# Antibody variants against a tail assembly protein

An arginine on a short helix of the target, a tail assembly protein, is met by both chains of the starting antibody Fv. Around it lie exposed hydrophobic side chains, several acidic residues and a second helix bearing positive charges.

Target sequence: MIVTAQHLHTVPTWTTRQGYCHRQAREFFKRHGLDWMAFLRDGIEADVLVATGDALALKLVEHARQEIADGR

Starting Fv: VH: EVQLVESGGGLVQPGGSLRLSCAASGFTFSNTPMNWVRQAPGKGLEWVGQIYGRYFRYTTHYAESVKGRFTISRDDSKNSLYLQMNSLKTEDTAVYYCARPYDDPDDEDYWGQGTTVTVSS VL: DIVMTQTPLSLSVTPGQPASISCKSSQSLDVGYASYFFNWVLQKPGQSPQRLIYEISNRASGVPDRFSGSGSGTDFTLKISRVEAEDVGVYYCMQGLRGTTFGQGTKLEIK

Here is the predicted structure of the unmutated complex.
Amino acid sequence: MIVTAQHLHTVPTWTTRQGYCHRQAREFFKRHGLDWMAFLRDGIEADVLVATGDALALKLVEHARQEIADGR
Amino acid sequence: EVQLVESGGGLVQPGGSLRLSCAASGFTFSNTPMNWVRQAPGKGLEWVGQIYGRYFRYTTHYAESVKGRFTISRDDSKNSLYLQMNSLKTEDTAVYYCARPYDDPDDEDYWGQGTTVTVSS
Amino acid sequence: DIVMTQTPLSLSVTPGQPASISCKSSQSLDVGYASYFFNWVLQKPGQSPQRLIYEISNRASGVPDRFSGSGSGTDFTLKISRVEAEDVGVYYCMQGLRGTTFGQGTKLEIK
């Protein structure tokens, strides 16, 4: 399953705002040695995000799964 | 200190083959997408192709001018990037750089010094 | 296939004077994430290329503030407010969304 930048921008937060900030997401990718530009271009395999163990990455993966299950 | 050192250039006849190498050090090579960029004598820069790192399945992409003739590969255990060039043409004559010309605002640019390929009878 | 077209191809500037370089893309970079992949690169004489501006308008580390980038859609501009002798070289615009394509280059010389 591919997690995309669209999933990143639509993931629910605890507020009424949706999506993770690009700067914070880019910092996350840098921290885990993940190519941010490749992600923007092509998305990333969910398994790679899950392997980071990061709570926000796991939340993003669950959001992506829900979007696909809903036909989006 | 980050270093990229190209090697393997030389003189080859049209239709011939040549393999370029790029030795990398000073960073986590396996995570890093890598590019080949060339510059013909007196001309501008031309992208040749790219290879992603391990988290993006090592996917490759090529400029239309080299597609089907050139193959990019890498060996992460040796921190090495390769360009296999087949069916060489005189228009492939250039200095070849291994590079990361754009990536992340916080990362340093990585460009080697280049290796020269001359395709001539 | 995004073609990048630079003007002028050659520029001769008196030290202390401004310079401006134009780059036009064959497709709008306002769609998707294409603008994130727009850069300016400088190749000084006898050196490998180096990043100057990323994401249209952000200066790379160590780049003086006399360099600025701007633009949107298909039209992008690099400006140097006061040209110095160390600024000589060839300036390239580039996009990296779908393969990398460079402009033809603009050679900047001191008059």

All structures and binding outcomes here are predicted by a model, and none is an experimental result. Each design makes one swap in the incumbent, the best design so far. Antibody residues are marked VH or VL, and numbering is sequential along each chain.

## 1. VL F37L

VL F37 in CDR-L1 rests against target M37, L40 and R41. With leucine there, the Fv is far less likely to bind, by the model. No reliable pose emerges, but the smaller side chain probably cannot cover these three residues as the ring does.

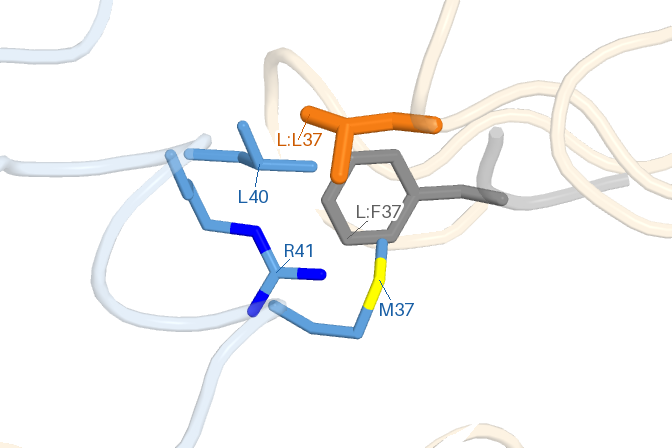
VL F37L beside target M37, L40 and R41, with the old side chain gray, the new one orange and target residues blue. In every panel, a dashed line is a polar contact in that particular model; the text follows the consensus of the predictions, so the two can differ.

## 2. VH D106A

Alanine replaces VH D106, a CDR-H3 residue that forms a salt bridge with target K30. The model rates this design more likely to bind, and it becomes the incumbent. Alanine only grazes K30, so the contacts do not explain the gain. An exposed salt bridge may be worth little once the cost of displacing water is paid.

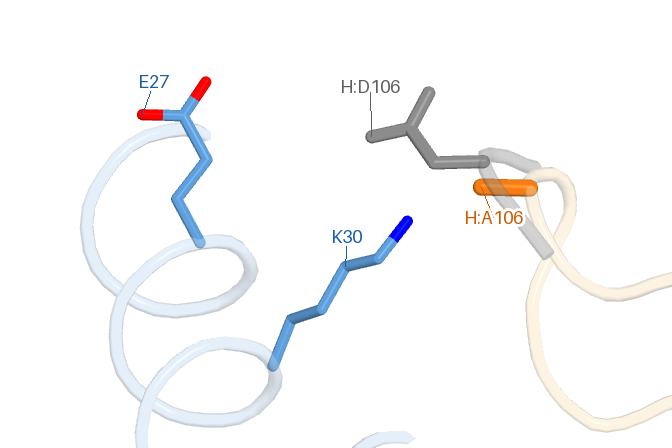
VH D106A with target E27 and K30.

## 3. VL L97P

VL L97 in CDR-L3, which just brushes target R41, becomes proline. Binding is much less likely by the model, which cannot place the Fv with confidence. Proline restricts the backbone and lacks an amide hydrogen, so it may distort the loop that meets R41.

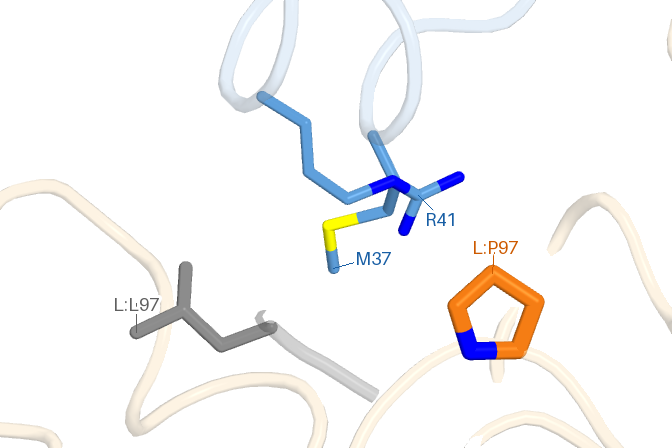
VL L97P laid onto the incumbent's pose, with target M37 and R41.

## 4. VL G96W

VL G96 hydrogen-bonds to target R41 through its backbone. Swapping in tryptophan makes the design far less likely to bind in the prediction. The backbone bond survives, the indole lies against target M37, VH Q50 gains a hydrogen bond to R41, and VH D104 reaches target K30. These added contacts do not account for the loss, though so large a residue may strain a loop suited to glycine.

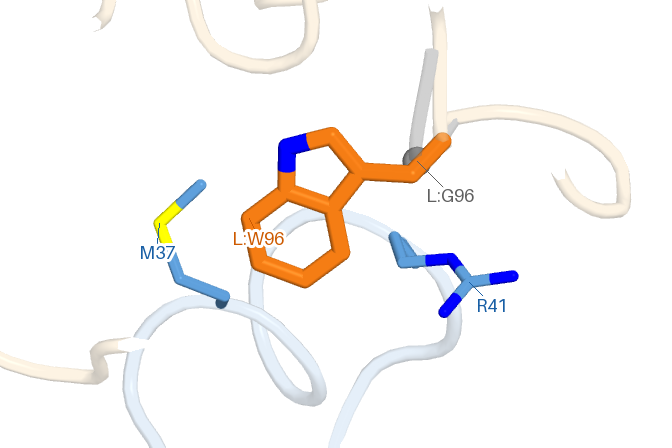
VL G96W with target M37 and R41.

## 5. VL L97D

Aspartate takes the place of VL L97, at the edge of contact with target R41. The model finds this variant much less likely to bind. It yields no dependable pose, and so no evidence of a salt bridge to the arginine. Taken with the proline result, this suggests that leucine helps maintain the shape or local packing of CDR-L3.

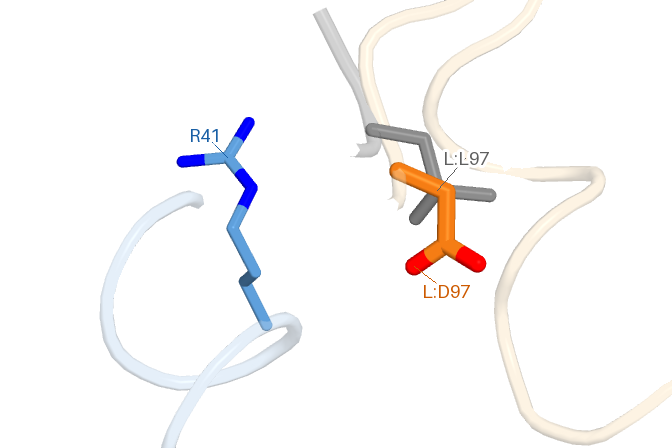
VL L97D with target R41.

## 6. VH F56Y

VH F56 in CDR-H2 nestles among target D35, A38, F39 and I44, and tyrosine adds one hydroxyl to its ring. By the model, binding becomes far less likely. The pose is uncertain, but this largely nonpolar pocket plausibly offers the hydroxyl neither room nor a good partner.

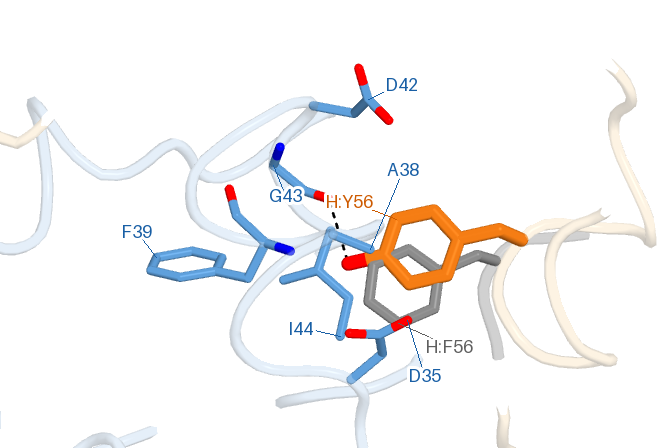
VH F56Y with target D35, A38, F39 and I44.

## 7. VL E55L

VL E55 in CDR-L2 pairs with target R26 and touches target M37. The leucine variant is predicted to be much less likely to bind, and the model settles on no trustworthy complex. Leucine cannot form the salt bridge, which may help orient the Fv.

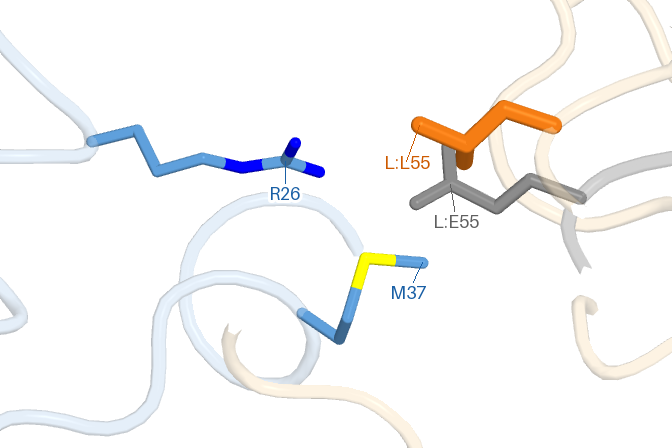
VL E55L with target R26 and M37.

## 8. VH D103I

In the incumbent, VH D103 of CDR-H3 touches target M37 and forms a salt bridge with target R41, while lying near the like charge of target D35. Isoleucine here is more likely to bind, by the model, and is carried forward.

The new side chain lies against D35, and its backbone hydrogen-bonds to the backbone of target W36 and M37. VH P105 gains contact with M37, while VH N31 leaves target G33. Relief of charge repulsion probably outweighs the lost salt bridge.

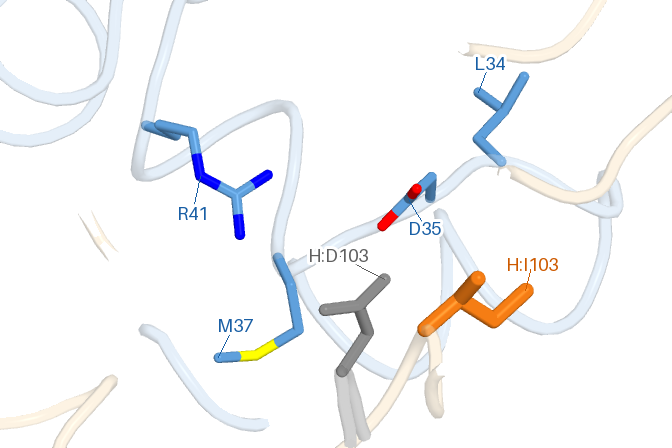
VH D103I with target L34, D35, M37 and R41.

## 9. VH P105F

Phenylalanine replaces VH P105, which now sits against target R26 and M37. The modelled likelihood of binding drops sharply. The ring hardly reaches R26, and the M37 contact is gone. Proline's compact shape and constrained backbone may be what fits CDR-H3 between the two.

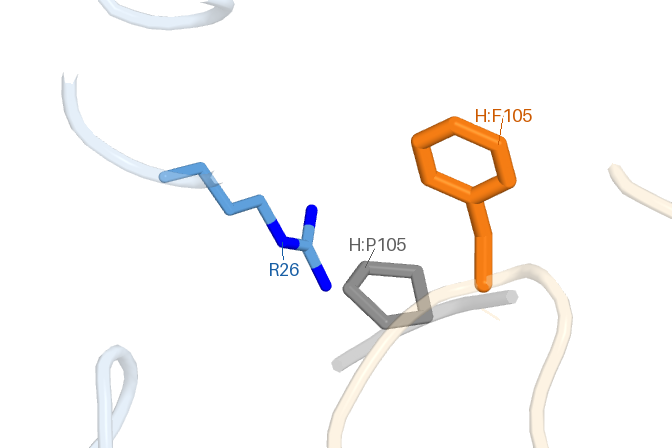
VH P105F with target R26, the old binder laid onto the new pose.

## 10. VH T32S

VH T32 in CDR-H1 has no stable contact with the target, and serine removes its methyl group. This design is more likely to bind according to the model, and takes over as the incumbent. Serine makes no lasting contact either, so the cause is unclear and may be indirect.

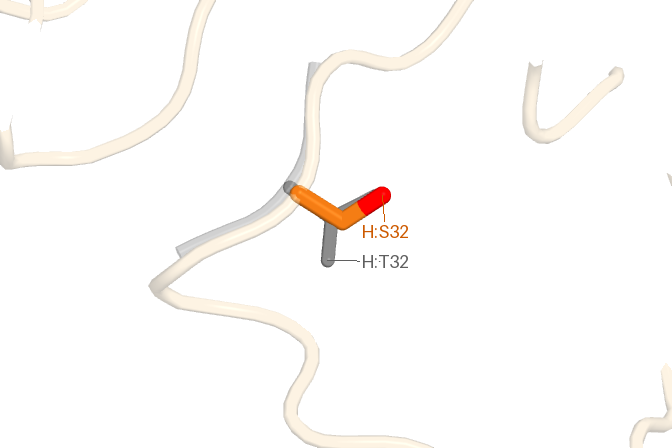
VH T32S, with no target residue close enough to be drawn.

## 11. VH R57Y

VH R57 in CDR-H2 lies along target E45 and forms a salt bridge with it. With tyrosine, the model finds binding about as likely as before, and the incumbent stays. The ring contacts both E45 and target V48, so extra packing may make up for the missing charge pair.

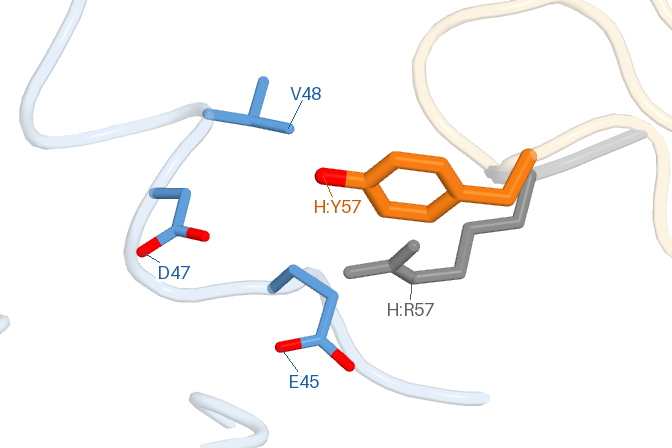
VH R57Y with target E45, D47 and V48.

## 12. VH D104T

Threonine replaces VH D104, which is salt-bridged to target R26 in the incumbent. The result is far less likely to bind, by the model. Threonine only skims target R26 and K30, and VL L97 loses its packing against target R41, although VL Y33 gains target H22. This basic patch appears to need an acid at VH 104.

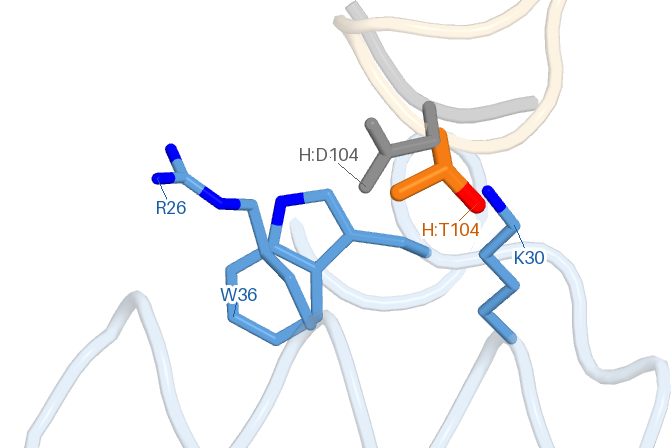
VH D104T with target R26, K30 and W36.

## 13. VH Y52G

VH Y52 in CDR-H2 contacts target A38 and D42 and hydrogen-bonds to target R41 and D42. Cutting it back to glycine leaves the Fv less likely to bind in the model. The position no longer holds any steady contact, and losing both ring packing and hydrogen bonds is the probable cost.

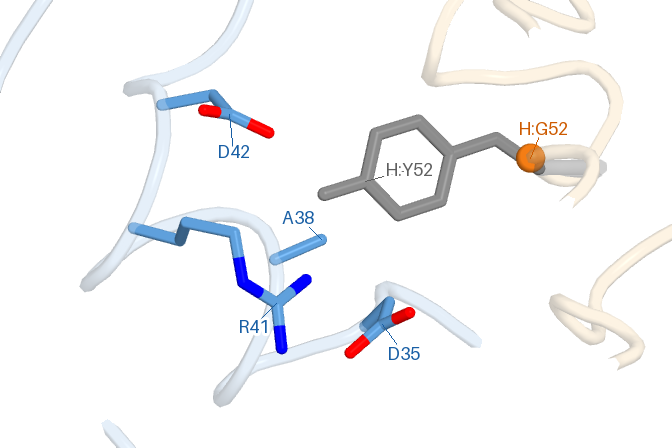
VH Y52G with target D35, A38, R41 and D42.

## 14. VH I103E

VH I103, resting on target D35 and bonded through its backbone to target W36 and M37, becomes glutamate. The model judges binding less likely. Glutamate still touches D35 but brings a like charge close to it, and its backbone bonds to target R26 instead.

VH D104 switches its salt bridge from R26 to target K30, VH P105 loses M37, and VL Y33 replaces VL Y36 against target H22. As with aspartate, repulsion from D35 is the likely problem.

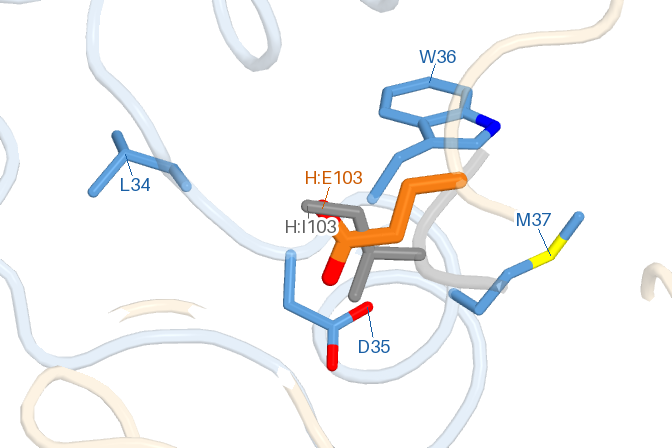
VH I103E with target L34, D35, W36 and M37.

## 15. VH F56K

Lysine replaces the VH F56 ring that sits among target D35, A38, F39 and I44. By the model, this design is much less likely to bind. Lysine trades those contacts for a salt bridge with target D42 and a hydrogen bond to the backbone of target G43. VH Y52 loses its hold on D42, and VL L97 its packing against target R41. The new polar bonds apparently cannot repay the vacated pocket.

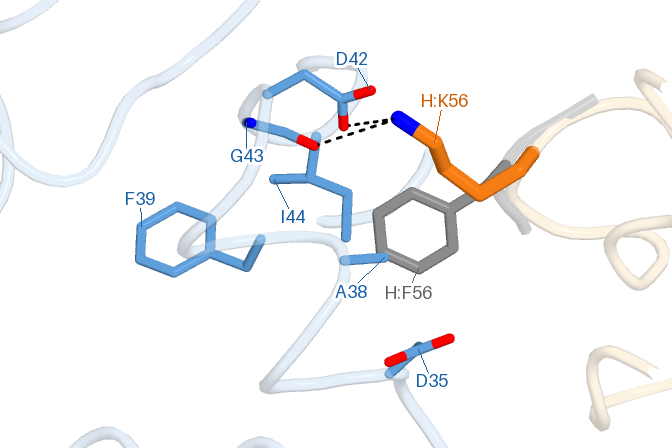
VH F56K with target D35, A38, F39, D42, G43 and I44.

## 16. VH I103N

Asparagine goes in for VH I103, which meets target D35 with its side chain and target W36 and M37 with its backbone. The predicted likelihood of binding is essentially unchanged, so isoleucine stays. Asparagine hydrogen-bonds to D35 and the W36 backbone, touches M37, and bonds to target R26 through its own backbone.

The surrounding contacts shift just as they do with glutamate. That points to negative charge, more than the rearrangement, as glutamate's liability, and suggests that this position need not be hydrophobic.

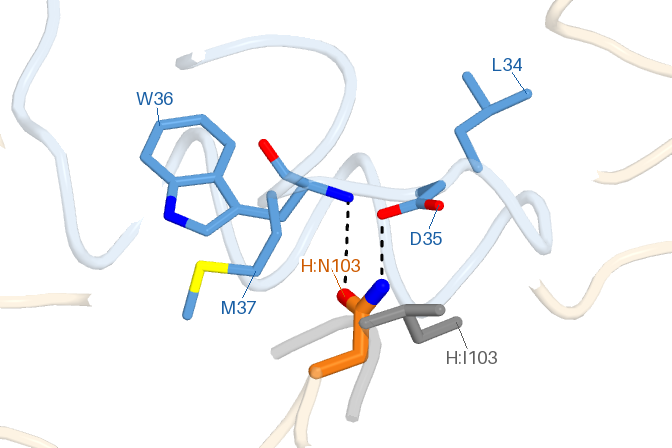
VH I103N with target L34, D35, W36 and M37.

## 17. VH P105Y

VH P105, in contact with target R26 and M37, is swapped for tyrosine. Binding is far less likely in the model's estimate. Tyrosine keeps R26 but not M37, VH I103 loses both backbone bonds, and VH Y52 no longer leans on target D42.

New contacts from VH Y102, VH D104 and VL Y33, to target R26, K30 and H22 respectively, do not compensate. Both aromatic swaps suggest that proline sets the loop's fit.

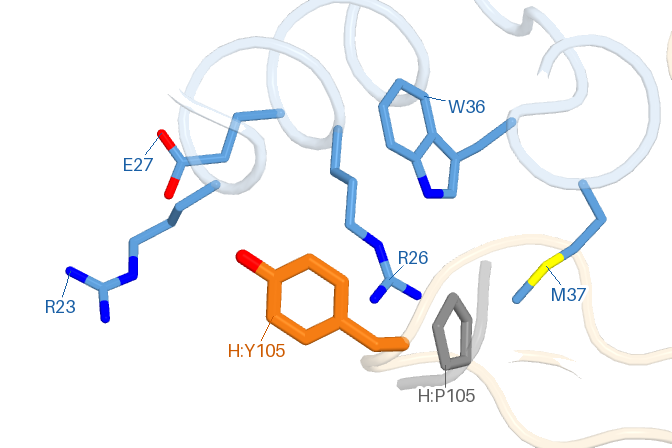
VH P105Y with target R23, R26, E27, W36 and M37.

## 18. VH R57Q

Glutamine replaces VH R57, the packing and salt-bridge partner of target E45. This design is less likely to bind, by the model. Glutamine scarcely meets E45, and VL L97 loses its packing against target R41, while VL Y33 and VL Y36 add contacts with target H22. Unlike tyrosine, glutamine seems to give up the charge pair without supplying packing in return.

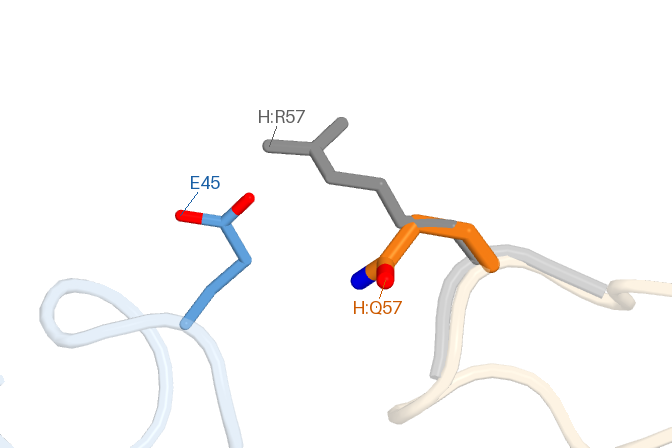
VH R57Q with target E45.

## The best design and what the target wants

Design 10 ranks highest, carrying VH T32S, VH D103I and VH D106A. By the model, it is far more likely to bind than the starting Fv, and its interface is predicted with confidence.

Final Fv: VH: EVQLVESGGGLVQPGGSLRLSCAASGFTFSNSPMNWVRQAPGKGLEWVGQIYGRYFRYTTHYAESVKGRFTISRDDSKNSLYLQMNSLKTEDTAVYYCARPYIDPADEDYWGQGTTVTVSS VL: DIVMTQTPLSLSVTPGQPASISCKSSQSLDVGYASYFFNWVLQKPGQSPQRLIYEISNRASGVPDRFSGSGSGTDFTLKISRVEAEDVGVYYCMQGLRGTTFGQGTKLEIK

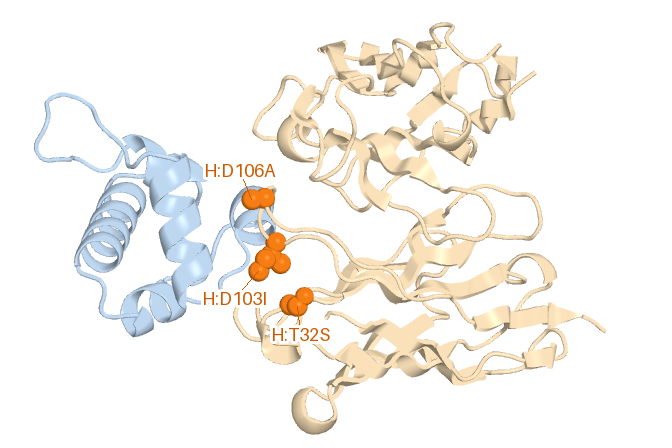
The final complex, with the target pale blue, the binder pale orange and the side chains that differ from the start as orange spheres.

The predictions favor aromatic side chains around the target's short helix. Phenylalanine suits VH 56, among target A38, F39 and I44, and VL 37, over target M37, L40 and R41. Tyrosine at VH 52 bonds to target R41 and D42. The backbones of VL G96 and VL L97 also hold R41, and both residues are best left as they are.

Around this core, the model favors acids at VH 104 and VL 55, near target R26, and proline at VH 105. VH 103 does best with an uncharged residue, isoleucine or asparagine, and VH 57 with arginine or tyrosine lying against target E45. Alanine at VH 106 and serine at VH 32 are preferred for reasons the contacts leave open.

The predictions argue against negative charge beside target D35, polar groups in the VH 56 pocket, and bulky rings at VH 105 or VL 96, even when such swaps create new contacts.